The target is a DUF1311 domain-containing protein from Hymenobacteraceae, a family of bacteria. The sequence used here may be one domain of it.

Target sequence: MIQTRRALFLGFFIIFTFSTRAQTVTEFNGIDRHYQTCLDKGSNMLNCFQGYYYQMDSLLNVVYNNLRHPLNLLEKAALKKEQLNWLARRDAYFKEVDTALAAENKDGFAGSDSRMIAFDDKARFVRKRVEELLIKLAESQKHQSK

The binder is a minibinder of 82 residues built around two long helices. Everything said here about structure and binding rests on computer predictions; none of it has been measured.

Starting binder: MSEEEKLEEILEDSERFLKNMAKGLFEFPEFAKNFKKEMESSGGPSPDDVEFYRELLENIKNEKEFFKEEMEEYVEVEEMLE

The site on the target is almost entirely helical and has three characters. One end is basic, with Arg68, Lys76, Lys80, Lys81 and Arg90 set around greasy residues such as Leu73, Ala77, Leu84 and Leu87. The middle offers Tyr64, Val62 and Asn61. The other end mixes His34, Lys41, Asn47, Gln50, Gly51 and Tyr54, with Glu27 a rare acidic spot. Each round below changes one or two binder residues in the best design so far.

Problem: True or false: the Asn59Thr/Glu70Arg variant, with both mutations in helix 2, would outperform the starting design in binding the target.

Solution: False; it is predicted to underperform by a wide margin, so the start remains the best design so far. Binder Glu70 forms salt bridges with the target's Arg68 and Lys80. Arg70 instead sits close to Arg68 with the same charge, keeping only some packing there and a hydrogen bond to Asn65. Asn59 packs on Val62, while Thr59 hydrogen-bonds to Glu27. The reversed charge at 70 is a likely cause, though the two mutations came together and the whole pose shifts.

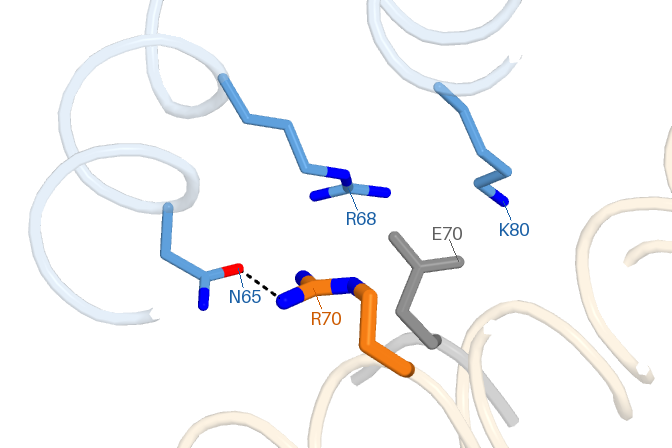
Glu70Arg in close-up, with the old side chain in gray, the new one in orange and the target's Asn65, Arg68 and Lys80 in blue. Here and below, any dashes link polar atoms that lie close in one sampled model; only those that persist from model to model count as bonds in the text.

Problem: Does Phe31Asn/Phe66Gln, one mutation in each helix, reduce binding to the target?

Solution: Yes, the model expects weaker binding, and the starting design stays in place. Phe31 packs on the target's Gly51 and Tyr54; Asn31 makes a hydrogen bond to Tyr54 instead. Phe66 packs on Tyr64, Asn65 and Arg68, whereas Gln66 reaches the backbone of Asn61 and touches Asn61 and Asn65. Both positions swap an aromatic ring for a smaller polar group, and the new hydrogen bonds probably don't repay the lost packing.

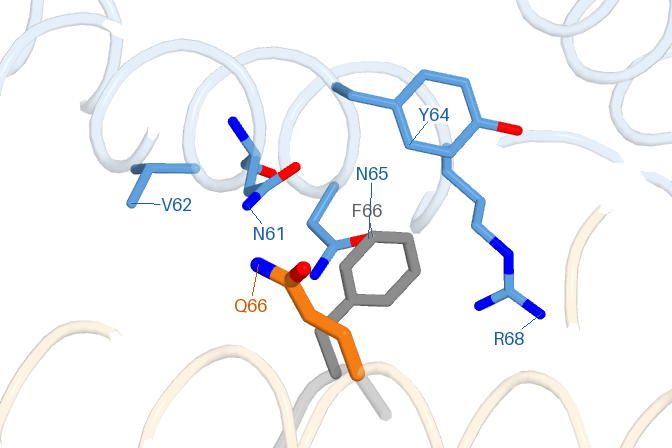
Phe66Gln in close-up, with the target's Asn61, Tyr64, Asn65 and Arg68 among the residues drawn.

Problem: Would the Lys61Glu variant, changed in helix 2, hurt the binder's grip on the target?

Solution: No, the grip is predicted to improve, and Lys61Glu is carried forward as the best design so far. Neither Lys61 nor Glu61 has a steady contact with the target. The differences appear at neighbors: binder Asn59 gains a hydrogen bond to Ser58 and packs on it, and Phe35 now packs on Asn47, while Glu38 loses its hydrogen bond to Asn44. A negative charge may simply suit a target surface this rich in lysine and arginine, but the contacts don't establish that.

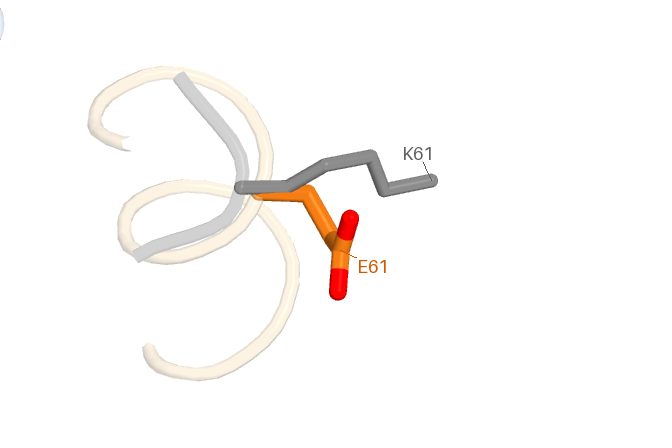
Lys61Glu in close-up, where no target residue is close enough to be drawn.

Problem: In terms of binding, is the Leu7Tyr/Asn59Arg variant, with one mutation in each helix, an improvement or a regression over the best design so far?

Solution: A regression, by prediction, so neither mutation is kept. On paper, position 59 looks richer. Asn59 hydrogen-bonds to the target's Glu27 and Ser58; Arg59 makes a salt bridge with Glu27, hydrogen-bonds to Gln55 and Ser58, and packs on Leu59 as well as Ser58 and Val62. Position 7 has only a marginal contact with Leu73 before and after. These contacts don't explain the result, a useful reminder that a longer list of interactions is not the same as better predicted binding.

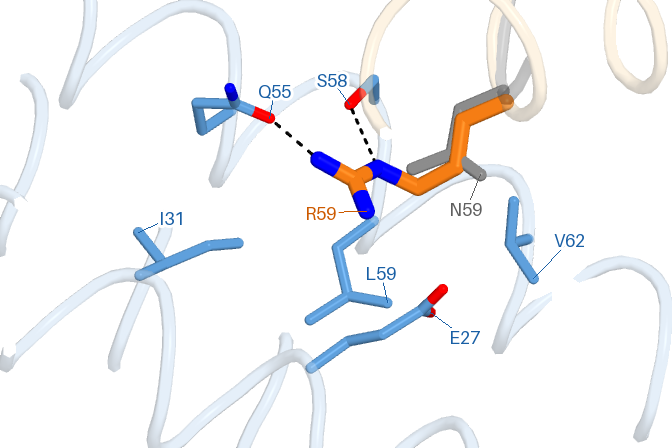
Asn59Arg in close-up, with the target's Glu27, Gln55, Ser58 and Val62 among the residues drawn.

Problem: True or false: the Phe52Leu/Phe66Tyr variant, with both mutations in helix 2, would outperform the best design so far.

Solution: False; the two are predicted to tie, and the best design so far is unchanged. Phe52 packs on the target's Gly30, Ile31 and His34, while Leu52 packs on Gln55. Tyr66 gives up Tyr64 and Arg68, keeps Asn65 and picks up Asn61 and Val62. Both replacements still bring sizeable, largely greasy side chains, which may be why the pair is tolerated. Since they were tested together, one could also be masking the other.

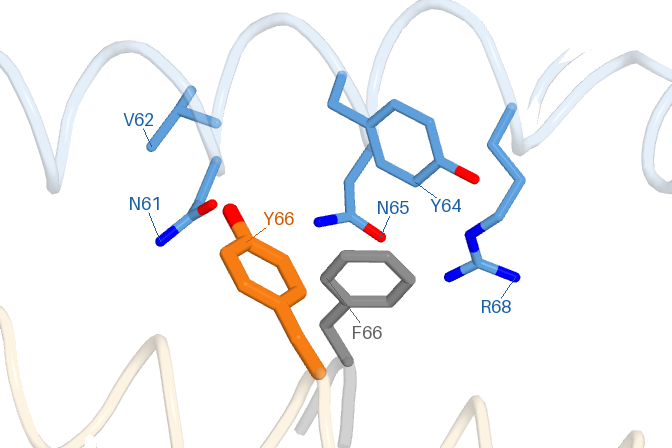
Phe66Tyr in close-up, with the target's Asn61, Val62, Tyr64 and Asn65 among the residues drawn.

Problem: Does Glu63Arg/Glu73Arg, again two mutations in helix 2, reduce binding to the target?

Solution: Yes, and the predicted loss is large; both glutamates stay. Glu63 hydrogen-bonds to the target's Asn61 and packs on it, and Glu73 forms salt bridges with Arg68 and Lys76. With two arginines in their place, the model can no longer put the binder on the target with confidence, so there are no new contacts to read. The likeliest problem is charge: Arg73 would face the basic residues that Glu73 pairs with. The share owed to position 63 is unknown.

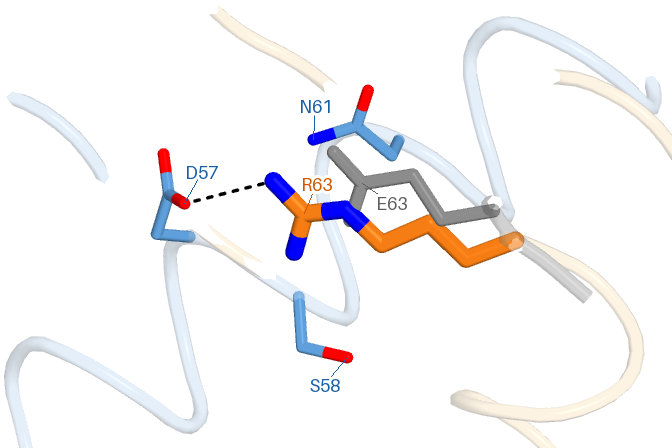
Glu63Arg in close-up, with the target's Asp57, Ser58 and Asn61 drawn.

Problem: Would the Phe35Asn/Phe66Tyr variant, changed once in each helix, hurt the binder's grip on the target?

Solution: No, binding is expected to hold steady, without the gain needed to replace the best design so far. Phe35 packs on the target's Asn47, and Asn35 hydrogen-bonds to that same residue. Tyr66 keeps Asn65 and trades Tyr64 and Arg68 for Val62 and His69. At position 35, a polar side chain facing a polar partner may make up for the lost ring. At 66, the aromatic character is retained.

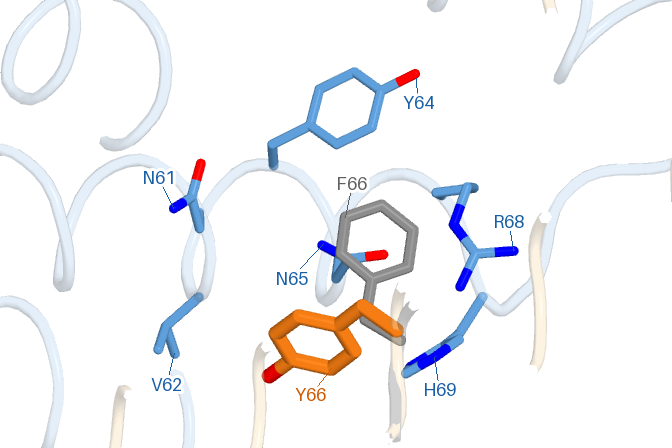
Phe66Tyr in close-up in this second pairing, with the target's Val62, Tyr64, Asn65 and His69 among the residues drawn.

Problem: In terms of binding, is the Glu9Tyr/Asp13Asn variant, with both mutations in helix 1, an improvement or a regression over the best design so far?

Solution: A regression, and a large one in the predictions, so Glu9 and Asp13 remain. Both residues form salt bridges with the target's Lys81. Tyr9 packs on Ala77 and Lys81 instead, and Asn13 still packs on Lys81 and Leu84, but neither carries a charge. Removing both negative charges facing the same lysine is a plausible reason for the drop. The pair can't show which one matters more.

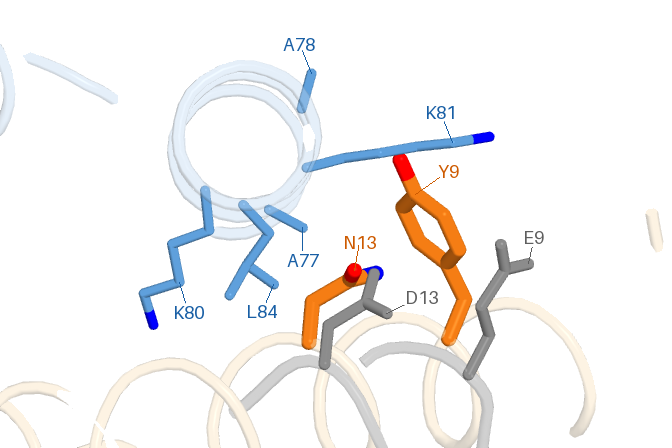
Glu9Tyr and Asp13Asn in close-up, with the target's Ala77, Lys80, Lys81 and Leu84 among the residues drawn.

Problem: True or false: the Phe31Trp/Glu55Lys variant, changed once in each helix, would outperform the best design so far.

Solution: True, it is predicted to outperform it, and both mutations are carried forward. Phe31 packs on the target's Gln50 and Tyr54; Trp31 keeps both contacts and adds a hydrogen bond to Gln50. Glu55 sits against Glu27, two negative charges side by side, whereas Lys55 packs on Glu27 with the opposite charge. Nearby, binder Tyr53 now packs on His34 and Gly51. Relief of the repulsion at Glu27 may well help, but the larger ring could too, and this round doesn't separate them.

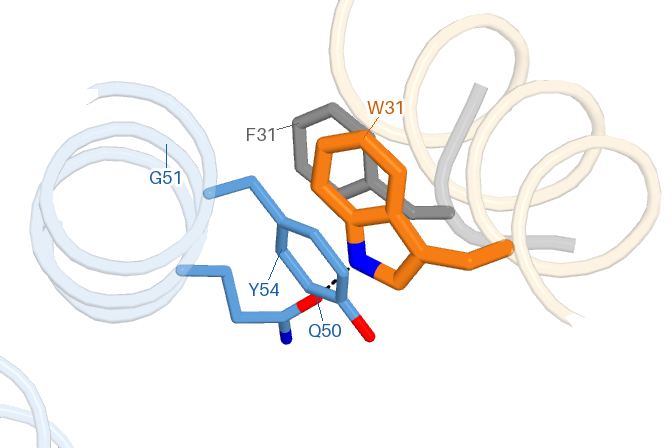
Phe31Trp in close-up, with the target's Gln50, Gly51 and Tyr54 drawn.

Problem: Does Tyr53Arg, a single mutation in helix 2, reduce binding to the target?

Solution: Yes, binding is predicted to weaken, and Tyr53 stays. It packs on the target's His34, Gly51 and Gln55, while Arg53 finds no steady contact at all. The loss spreads to helix 1, where Trp31 drops its hydrogen bond to Gln50 and Phe35 comes away from Gln50 and Gly51. The probable reason is the missing aromatic ring, whose packing the arginine doesn't replace.

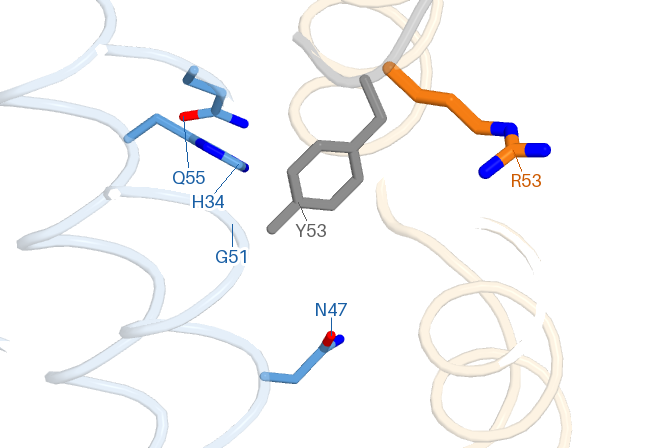
Tyr53Arg in close-up, with the target's His34, Asn47, Gly51 and Gln55 drawn.

Problem: Would the Phe35Trp/Asn59Ser variant, changed once in each helix, hurt the binder's grip on the target?

Solution: Yes, it is expected to weaken binding badly, so the best design so far holds its place. Phe35 packs on the target's Asn47, Gln50 and Gly51, but Trp35 keeps only Asn47. Asn59 hydrogen-bonds to Glu27 and Ser58 and packs on Ser58 and Val62; with Ser59, what remains is a hydrogen bond from the binder's own backbone to Ser58. The shorter serine probably can't reach what asparagine does, yet the bulkier tryptophan may be equally at fault.

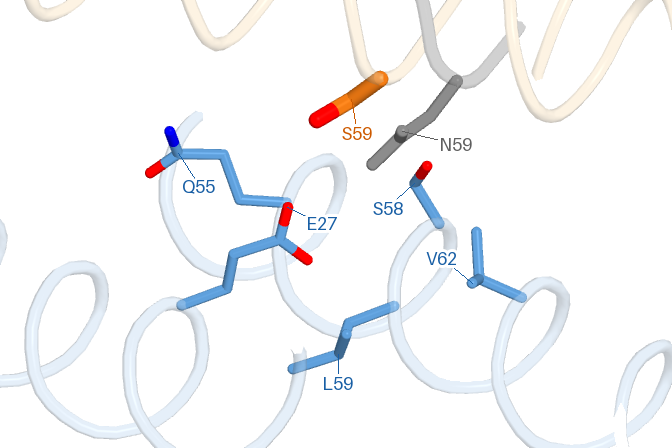
Asn59Ser in close-up, with the target's Glu27, Ser58 and Val62 among the residues drawn.

Problem: In terms of binding, is the Phe52Leu variant, this time on its own in helix 2, an improvement or a regression over the best design so far?

Solution: A regression, with a large predicted loss, and Phe52 is retained. The phenylalanine packs on the target's Gly30, Ile31 and His34; Leu52 keeps His34, adds Gln55 and loses the other two. Leucine is smaller and has no ring, so it likely fills this spot less well. The same swap tied earlier alongside Phe66Tyr, before Trp31 and Lys55 were in place, so its cost seems to depend on the surroundings.

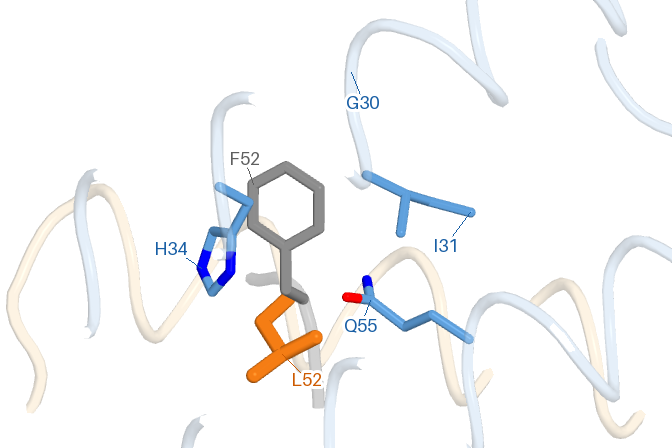
Phe52Leu in close-up, with the target's Gly30, Ile31, His34 and Gln55 drawn.

Problem: True or false: the Glu38Phe variant, changed in helix 1, would outperform the best design so far.

Solution: False; it is predicted to underperform, and Glu38 stays. Glu38 has only slight contact with the target's Asn47, Asn44 and Gln50. Phe38 does pack on Asn44 and Asn47, but Trp31 loses its hydrogen bond to Gln50 and Tyr53 loses Gly51 and Gln55. A greasy ring probably gains little among such polar neighbors.

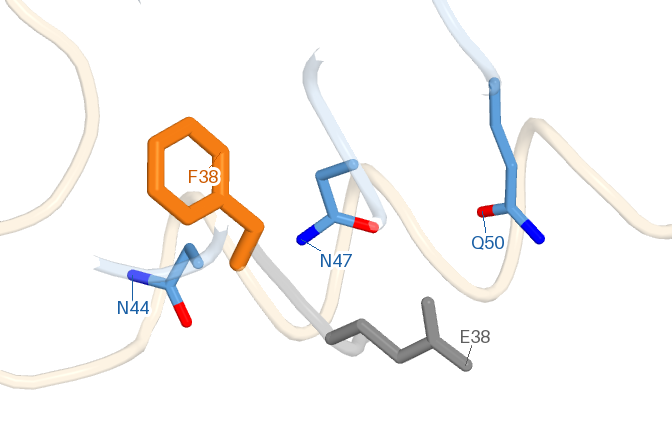
Glu38Phe in close-up, with the target's Asn44, Asn47 and Gln50 drawn.

Problem: Does Glu38Ser, at the same helix 1 position, reduce binding to the target?

Solution: No, binding is predicted to hold, though a tie leaves the best design so far as it was. Ser38 makes a hydrogen bond to the target's Asn47, where Glu38 has little contact. A small polar side chain seems to fit these polar surroundings, and the glutamate had little to lose.

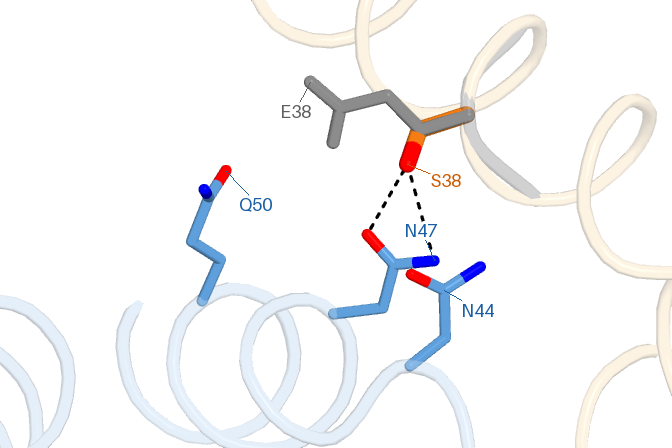
Glu38Ser in close-up, with the target's Asn44, Asn47 and Gln50 drawn.

Problem: Would the Glu9Gln variant, changed in helix 1, hurt the binder's grip on the target?

Solution: No, binding should hold steady according to the model, and Glu9 is kept only because nothing is gained. Its salt bridge with the target's Lys81 shrinks to a slight contact once glutamine removes the charge. Asp13 still pairs with Lys81, which may be why the loss is tolerated.

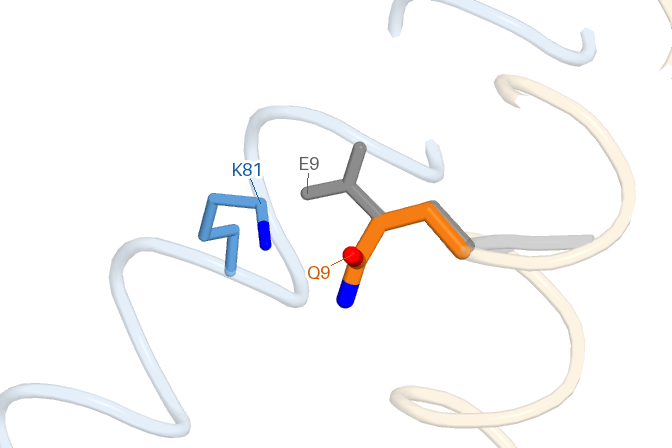
Glu9Gln in close-up, with the target's Lys81 drawn.

Problem: In terms of binding, is the Asp48Glu/Phe66Glu variant, with both mutations in helix 2, an improvement or a regression over the best design so far?

Solution: A regression, and a large one by prediction; neither mutation is kept. Asp48 packs on the target's His34, and Phe66 on Tyr64, Asn65 and Arg68. The changed binder has no confidently predicted placement, so its contacts can't be compared. Losing the aromatic ring at 66 is the likelier culprit, but the pair doesn't prove it.

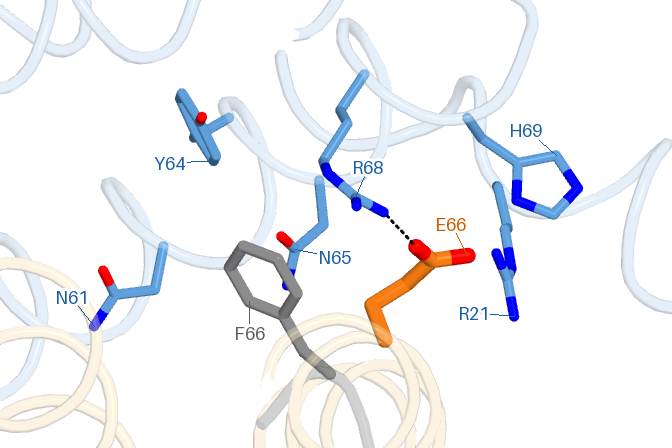
Phe66Glu in close-up, with the target's Asn61, Tyr64, Asn65 and Arg68 among the residues drawn.

Problem: True or false: the Asp48Glu/Ile60Thr variant, also changed twice in helix 2, would outperform the best design so far.

Solution: False; it is predicted to underperform, and the best design so far stands. Glu48 still packs on the target's His34, as Asp48 does, and position 60 only grazes Ser58 either way. The visible losses are in helix 1, where Trp31 gives up its hydrogen bond to Gln50 and Phe35 its packing on Gln50 and Gly51. The contacts at the mutated positions don't explain why.

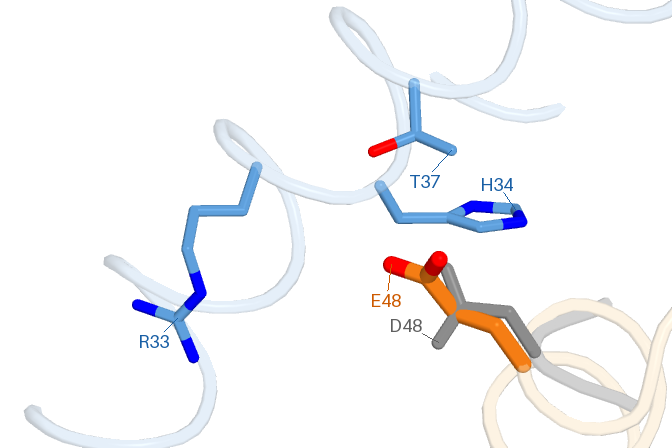
Asp48Glu in close-up, with the target's Arg33, His34 and Thr37 drawn.

The overall best is therefore the starting design with Lys61Glu, Phe31Trp and Glu55Lys, predicted to be far better than the start.

Final binder: MSEEEKLEEILEDSERFLKNMAKGLFEFPEWAKNFKKEMESSGGPSPDDVEFYRKLLENIENEKEFFKEEMEEYVEVEEMLE

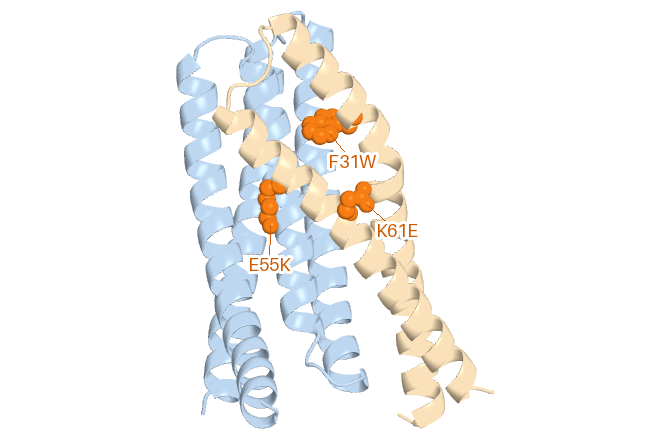
The whole final complex, with the target in pale blue, the binder in pale orange and the side chains that differ from the start as orange spheres.

What does this target want from a binder? At its basic end, the predictions favor acidic side chains: Asp13, Glu70 and Glu73 pair with Lys81, Arg68, Lys80 and Lys76. Arginine at 70 or 73 came with large predicted losses, though always beside a second mutation. Glu9 alone can become glutamine at no predicted cost, but losing it together with Asp13 looks expensive.

Along the middle and far end, aromatic rings do much of the work. Tyr53 is worth keeping, as its swap to arginine was tested alone. Phe52 looks important in the final design, although leucine was tolerated in an earlier pairing. Position 66 accepts phenylalanine or tyrosine, while glutamine and glutamate appeared only in losing pairs. Position 31 seems to favor a large ring, with tryptophan part of a winning pair. Position 35 is less clear: asparagine held level in one pair, and tryptophan was in a losing one.

Asparagine at 59 outlasted threonine, arginine and serine, each tested with a partner. Position 38 suits a small or polar residue better than phenylalanine. Near the target's Glu27, a lysine at 55 is a sensible choice over another acid. Finally, Lys61Glu shows that a residue without direct contact can still matter to the prediction, even when the contacts can't say why.